# Nanobody design against a DUF6966 protein

The target is a DUF6966 domain-containing protein from Rhodopirellula sallentina.

Target sequence: MNPEHRAAQLQTLIERLRRLVPILTADADCVWARHFANCLHRAETFADGFTQDDLNGLSSSVMSVYGGMGSFNDYVAYGAGGRPVDGFAGLCGDVYDAALNLRVIEAQP

Starting nanobody, numbered sequentially rather than by an antibody scheme: QVQLQESGGGLVQAGGSLRLSCAASGNISRFHGLGWYRQAPGKERELVAGITRRGRTKYADSVKGRFTISRDNAKNTVYLQMNSLKPEDTAVYYCAVSLRNGGWLEEFMDYWGQGTQVTVSS

Co-folded model of the target and the binder:
């Protein structure tokens, strides 16, 4: 995979995290907000250059909280008025997929 | 600080039922996550059932359809109704609660009860 393609994949993850993080931080009690904010910050430090190990580490960090029962998969975001945020589950899946795609671009020897 | 006290455990025959209670010393309506966990000898503690502040429930696959978590905010109590019990359900059962909103991972639970033994004989 050429460097421009990998950079585009990283930018996709950054864009998804930029949508997710404000939603999580609006909930002052959200346990996931700091984790994803740290992932976004780390991803942004790679904008001027990265190795595949950087991308693999970022991917692993993002994906590490998606799991079985009790994980981020069970979190529901609520907006003003107590209603669930529209499209939130889809956004969470988009973040997961963007992180996973960073690994799939690993070059074979 | 909030203290949690489990009760309702004991010895029961397979196929039987038990109802666990977890009484809190403070107002449970302020907790975002309330859950029941269990630990069998030689195994890691696992989440059995969780209920959120808004009433969403979640169950481990091994107990779905047999166990029901509920809460009574007026009595500051969380319940676990356990039906169709199996020997594999034998464990110490713990109640835990979180002031944080995010799920029921053990690392996010702020207060734990001391546990109550459930033993299911064949």
């Amino acid at each position: 995979m050429n460097p421009e393609h990998r950079a585009a994949q990283l930018q996709t993850l950054i864009e998804r995290l930029r949508r997710l993080v404000p939603i999580l931080t609006a909930d002052a009690d959200c346990v996931w907000a700091r984790h994803f904010a740290n992932c976004l910050h780390r991803a942004e430090t790679f904008a001027d250059g990265f190795t595949q190990d950087d991308l693999n580490g970022l991917s692993s960090s993002v994906m590490s909280v998606y799991g079985g029962m009790g994980s981020f998969n069970d979190y529901v975001a609520y907006g003003a008025g107590g209603r669930p945020v529209d499209g939130f589950a889809g956004l969470c899946g988009d973040v997961y997929d963007a992180a996973l795609n960073l690994r799939v671009i690993e070059a074979q020897p | 600080q909030v203290q949690l006290q489990e009760s309702g455990g004991g010895l029961v025959q397979a196929g039987g039922s038990l109802r666990l209670s977890c009484a809190a010393s403070g107002n449970i309506s302020r907790f975002h996550g309330l859950g029941w966990y269990r630990q069998a000898p030689g195994k890691e503690r696992e989440l059995v059932a969780g209920i959120t502040r808004r009433g969403r429930t979640k169950y481990a696959d091994s107990v779905k359809g047999r166990f029901t978590i509920s809460r009574d905010n007026a009595k500051n109590t969380v319940y676990l109704q356990m039906n169709s019990l199996k020997p594999e359900d034998t464990a110490v059962y713990y109640c835990a609660v979180s002031l944080r909103n995010g799920g029921w991972l053990e690392e996010f639970m702020d207060y734990w009860g001391q546990g109550t033994q459930v033993t299911v004989s064949s």

All structures and binding outcomes here are predicted, not measured.

## 1. T52N + R54H

This pair of CDR2 mutations outperforms the starting design in silico and becomes the baseline. The binder's Thr52 has no stable partner, whereas Asn52 hydrogen-bonds to Tyr78 on a target strand. His54 rests against that tyrosine, as Arg54 does. Elsewhere, the binder's Arg56 gains a hydrogen bond to the backbone of target Asp74, while its Gly102 loses one to target Trp32. Closer engagement of Tyr78 may explain the gain, but neither mutation can be credited alone.

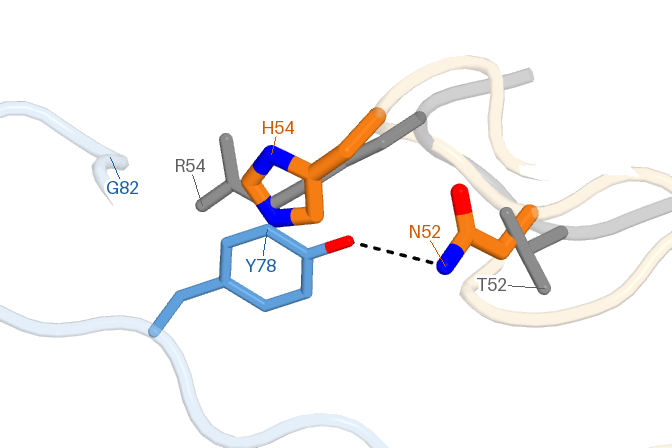
T52N and R54H beside target Tyr78 and Gly82, with old side chains in gray, new ones in orange and target residues in blue. Only one of the repeated predictions is pictured each time, with dashes for its possible hydrogen bonds; the description keeps to bonds found in a majority of the models.

## 2. H54N + K58M + G103N

The calculation strongly disfavors this candidate, and the baseline stays. No reliable binding arrangement emerges, so only the old contacts offer clues. In CDR2, Asn54 removes the ring lying against target Tyr78, and neutral Met58 cannot reproduce the lysine's salt bridge to target Asp74. In CDR3, Asn103 adds a side chain where glycine only grazes target Gly70. Any of these could contribute.

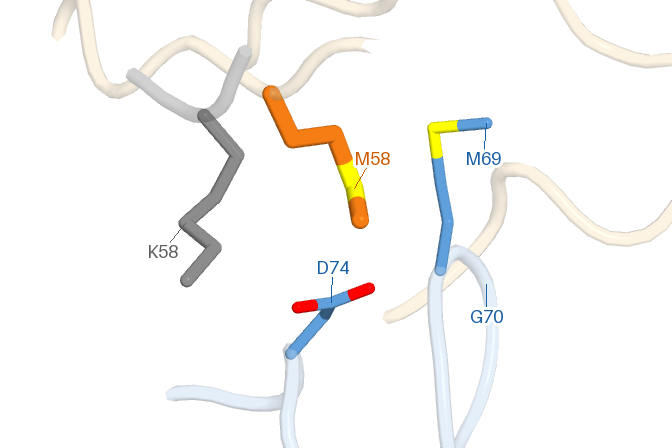
K58M with target Met69, Gly70 and Asp74.

## 3. R56Y

R56Y, in CDR2, is favored by the calculation and carried forward. The arginine forms a salt bridge with target Asp74, hydrogen-bonds to its backbone and touches Val76. Tyr56 gives up the charge but still hydrogen-bonds to Asp74 and lies against Val76. A rigid ring with a hydroxyl plausibly suits these neighboring acidic and hydrophobic residues. The binder's Ala60 also reaches target Met69, and its Gly102 regains the bond to target Trp32, although its Leu105 loses contact with that tryptophan.

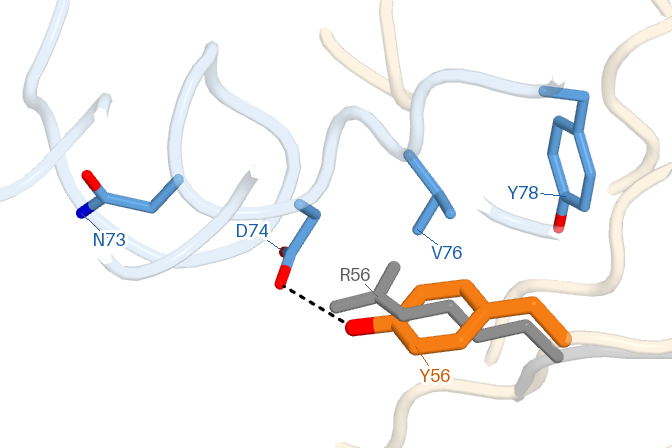
R56Y with target Asn73, Asp74, Val76 and Tyr78.

## 4. N101S

N101S comes out about level with the baseline in silico and is not adopted. Like the asparagine, Ser101 in CDR3 hydrogen-bonds to target Asp27 and pairs its backbone with those of Asp29 and Val31. The shorter side chain gives up contact with target Tyr75, at no evident cost in this background.

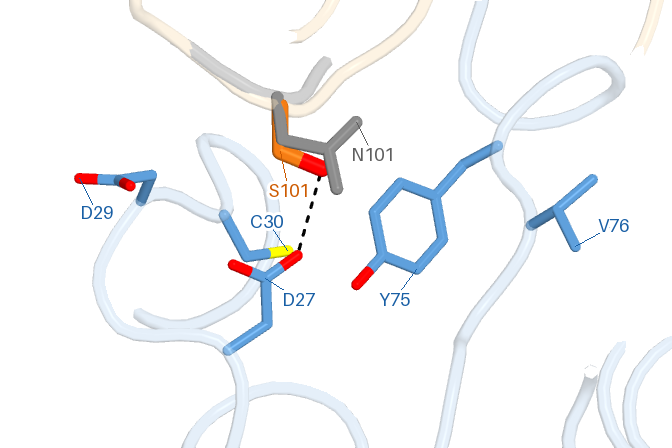
N101S with target Asp27, Asp29, Cys30, Tyr75 and Val76.

## 5. N52S

With N52S, the candidate underperforms in silico, so Asn52 stays. Serine still hydrogen-bonds to target Tyr78. The binder's His54 gains contact with target Gly82, while its Trp104 no longer nestles against target Gly70. The shorter side chain may shift how the binder sits, and keeping the hydrogen bond is apparently not enough.

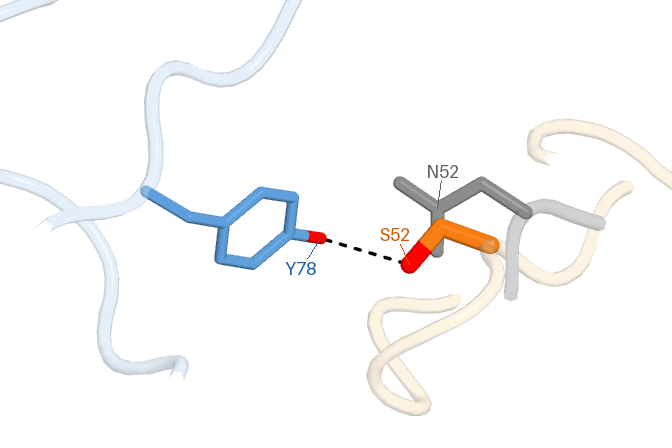
N52S with target Tyr78.

## 6. W104Y

The calculation disfavors W104Y, and the baseline keeps its CDR3 tryptophan. Both residues lie against target Gly70 and form a backbone hydrogen bond with it, but only tryptophan also covers Asp74. The binder's Ala60 loses target Met69 as well. The larger indole ring probably spans this target loop better than a phenol does.

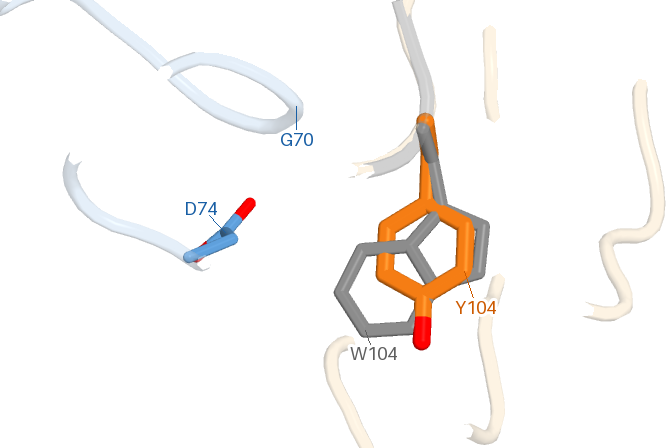
W104Y with target Gly70 and Asp74.

## 7. Y56L + G102Q

Together, these mutations underperform by a wide margin in silico and are dropped. Leu56 keeps the hydrophobic contact with target Val76 but has no polar group for Asp74. In CDR3, Gln102 leans on target Val31 and loses the glycine's backbone hydrogen bond to Trp32, a helix residue.

The binder's Asn101 gains a bond to the backbone of target Val76 and its Leu105 touches target Trp32, while its Lys58 and Trp104 lose their packing against target Met69 and Gly70, respectively. The lost hydrogen bonds are plausible causes, though their shares cannot be separated.

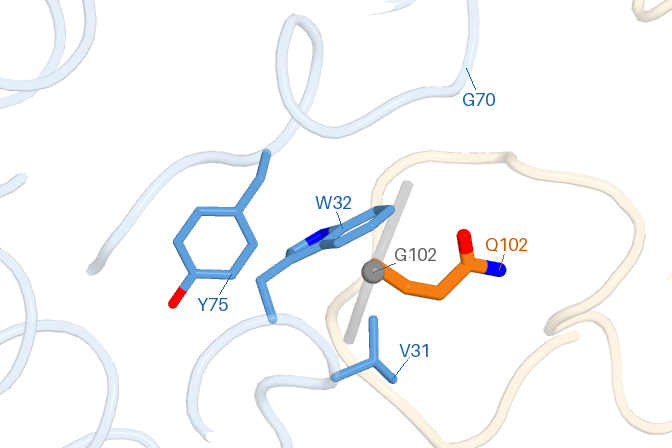
G102Q with target Val31, Trp32, Gly70 and Tyr75.

## 8. Y56D + Y59F + N101Y

This combination is heavily disfavored by the calculation, leaving the baseline in place. The model cannot position it with confidence. Asp56 would bring a negative charge near target Asp74, and Tyr101 may be too bulky where the binder's backbone pairs with target Asp29 and Val31. Phe59 removes a hydroxyl from a CDR2 residue that only brushes target Met69. No single cause is established.

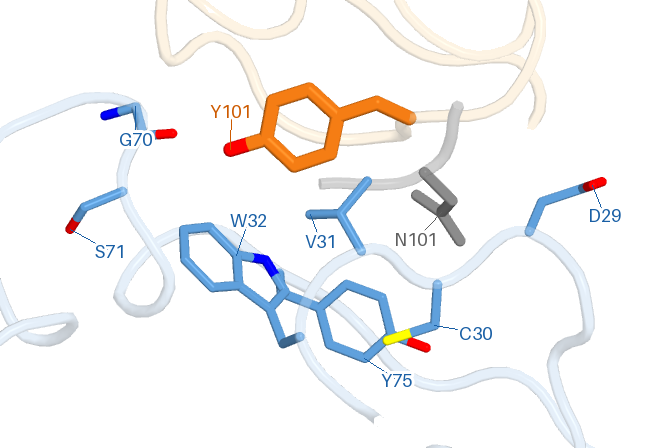
N101Y, laid onto the baseline's pose, with target Asp29, Val31, Trp32 and Tyr75 among the residues drawn.

## 9. H54D

H54D markedly underperforms the baseline in silico and is set aside. Asp54 still touches target Tyr78, but the binder's Asn52 loses its hydrogen bond to that residue and its Ala60 loses target Met69. A short carboxylate is probably a poorer partner for an aromatic ring than histidine is, and it may unsettle the neighboring part of CDR2.

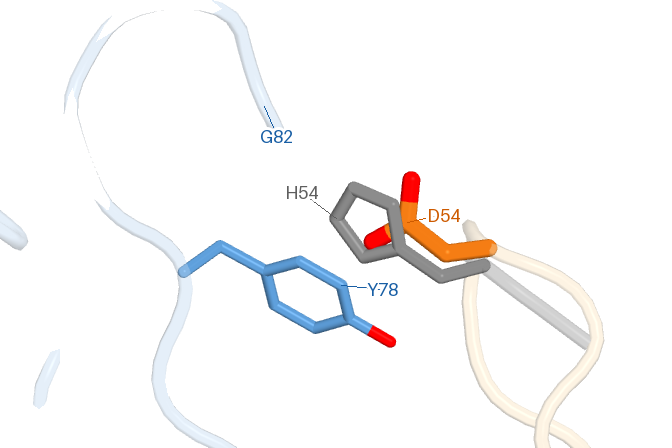
H54D with target Tyr78 and Gly82.

## 10. Y56K

The calculation favors the baseline over Y56K, so Tyr56 remains. Lysine might seem a natural partner for target Asp74, yet it loses both the tyrosine's hydrogen bond there and the contact with Val76, and only skims Tyr78. The binder's Leu105 regains target Trp32 without making up the difference. Together with R56Y, this suggests that fit matters more than positive charge at position 56.

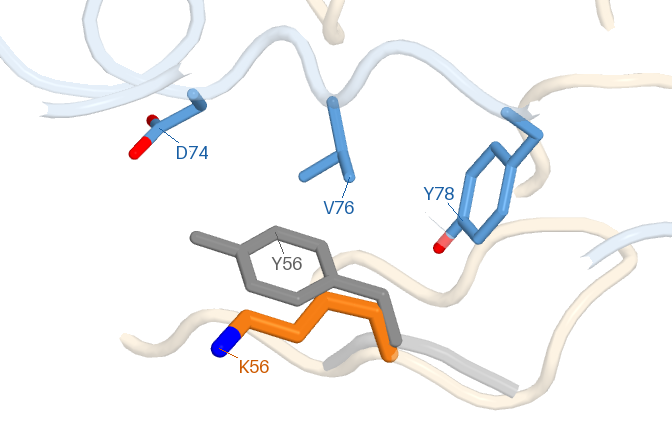
Y56K with target Asp74, Val76 and Tyr78.

## 11. G102Y

G102Y alone is strongly disfavored by the calculation, and the glycine is kept. The baseline's Gly102 hydrogen-bonds through its backbone to target Trp32, while the tyrosine candidate has no dependable modelled complex. This part of CDR3 may lack room for a large side chain or need a backbone shape that glycine adopts easily. Either reading also fits the earlier candidate carrying Gln102.

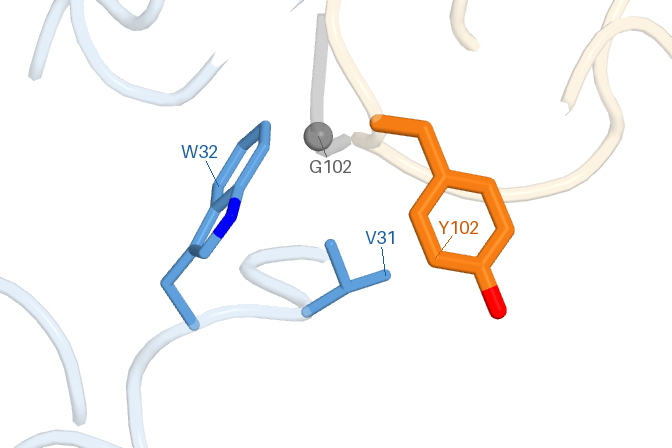
G102Y with target Val31 and Trp32.

## 12. K58H

K58H outperforms the baseline in silico and replaces it. His58 keeps the lysine's contacts with target Met69 and Asp74, exchanging the salt bridge to Asp74 for a hydrogen bond. The charge pair is evidently dispensable. A more compact residue may sit more comfortably here, though the contacts do not clearly explain the gain.

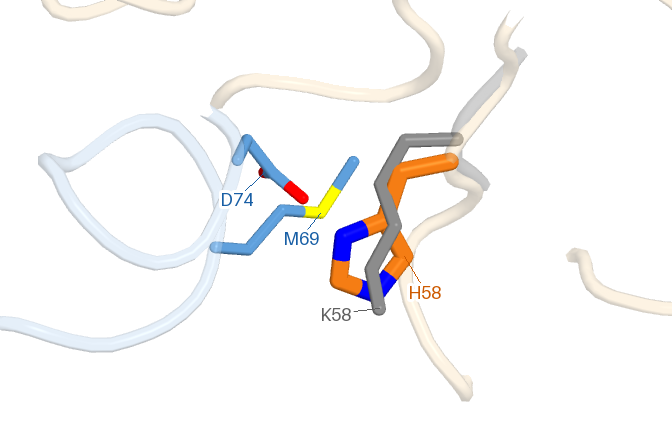
K58H with target Met69 and Asp74.

## 13. H32N + N52I + G103L

This candidate falls far short of the baseline in silico and is not kept. It yields no trustworthy pose. Asn32 replaces the CDR1 histidine that touches and hydrogen-bonds to target Asp29, and the Ile52 side chain cannot hydrogen-bond to target Tyr78. Leu103 adds bulk where glycine passes lightly by target Trp32, Gly70 and Ser71. Lost polar contacts and crowding are both possible causes.

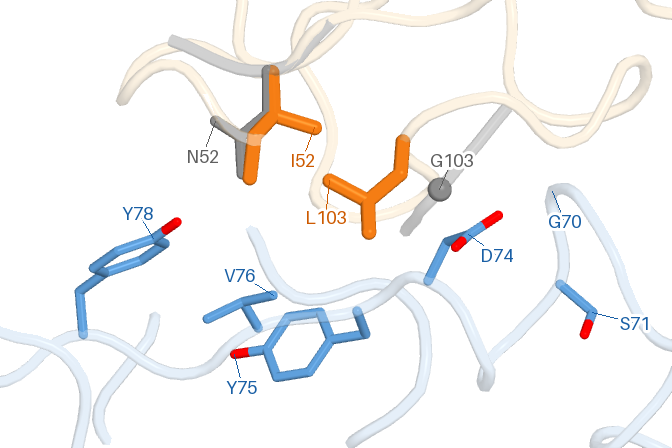
N52I and G103L, laid onto the baseline's pose, with target Gly70, Ser71, Asp74, Tyr75, Val76 and Tyr78.

## 14. N101S

On the baseline carrying His58, N101S is strongly disfavored by the calculation and is not adopted. Locally it behaves as before, keeping the bonds to target Asp27, Asp29 and Val31 and losing Tyr75. This time, however, the binder's Trp104 and Leu105 lose their backbone hydrogen bonds to target Gly70, and Trp104 no longer rests against it. That loosening of CDR3 probably accounts for the drop, though the contacts do not show why it occurs in this background.

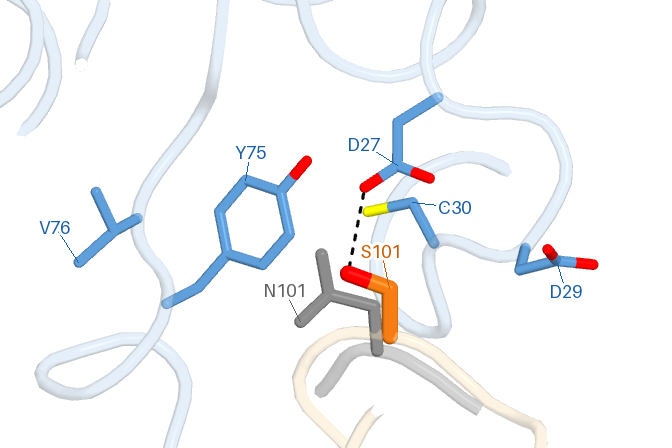
N101S with target Asp27, Asp29, Cys30, Tyr75 and Val76.

## 15. H58G + Y59H + N101S

The calculation favors this combination, which becomes the baseline. Gly58 gives up the histidine's contacts with target Asp74 and barely reaches Met69. His59, like the tyrosine, only grazes Met69. Ser101 again keeps its bonds to target Asp27, Asp29 and Val31 without touching Tyr75.

These local changes do not explain the gain. Since N101S alone does poorly on the same baseline, one or both CDR2 mutations appear to change its effect, perhaps by letting the binder settle differently.

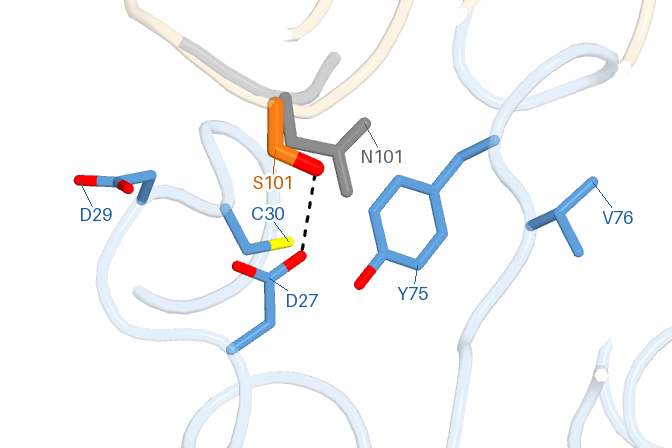
N101S with target Asp27, Asp29, Cys30, Tyr75 and Val76.

## 16. H32Y

H32Y underperforms in silico, so the baseline retains His32 in CDR1. Tyrosine both touches and hydrogen-bonds to target Asp29, just as histidine does. The contacts therefore leave the result unexplained, although the smaller ring may fit better beside this acidic loop.

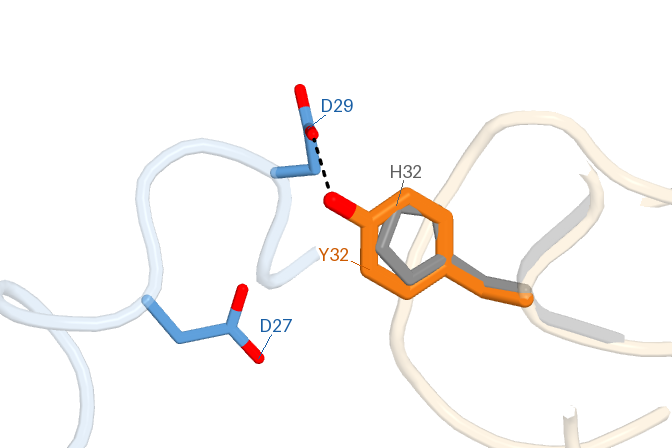
H32Y with target Asp27 and Asp29.

## The resulting design

Candidate 15 is the best overall. It carries T52N + R54H + R56Y + K58G + Y59H + N101S, far outperforms the starting design in silico and has a confidently predicted interface.

Final sequence: QVQLQESGGGLVQAGGSLRLSCAASGNISRFHGLGWYRQAPGKERELVAGINRHGYTGHADSVKGRFTISRDNAKNTVYLQMNSLKPEDTAVYYCAVSLRSGGWLEEFMDYWGQGTQVTVSS

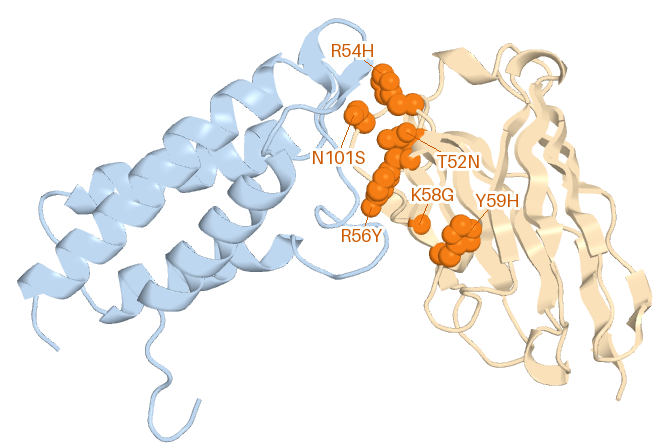
The whole final complex, with the target in pale blue, the binder in pale orange and the side chains that differ from the start as orange spheres.

## What this target wants from a binder

The predictions favor a CDR3 that meets the target's loops backbone to backbone. Binder position 101 pairs with target Asp29 and Val31 and suits a small polar side chain that bonds to Asp27, with the choice of asparagine or serine depending on the background. Gly102 bonds to target Trp32, while Trp104 and Leu105 hold target Gly70, with tryptophan preferred over tyrosine at 104. The binder's Arg100 and Phe108 cover target Val31, Phe108 also meets Trp32, and framework Leu47 touches target Met69, though these positions remain untested.

In CDR2, the calculation favors Asn52 as a hydrogen-bond partner for target Tyr78, the His54 ring against that tyrosine, and Tyr56 bridging target Asp74 and Val76. Neither starting salt bridge to Asp74 appears necessary, and position 58 can shrink to glycine, at least alongside His59 and Ser101. In CDR1, histidine is preferred over tyrosine opposite target Asp29.

The predictions argue against aspartate at binder position 54, lysine at 56, serine at 52 and bulk at 102. Keeping Gly103 is prudent, although its replacements appear only alongside other mutations. Because N101S fares so differently across backgrounds, any mutation is worth recomputing whenever the baseline changes.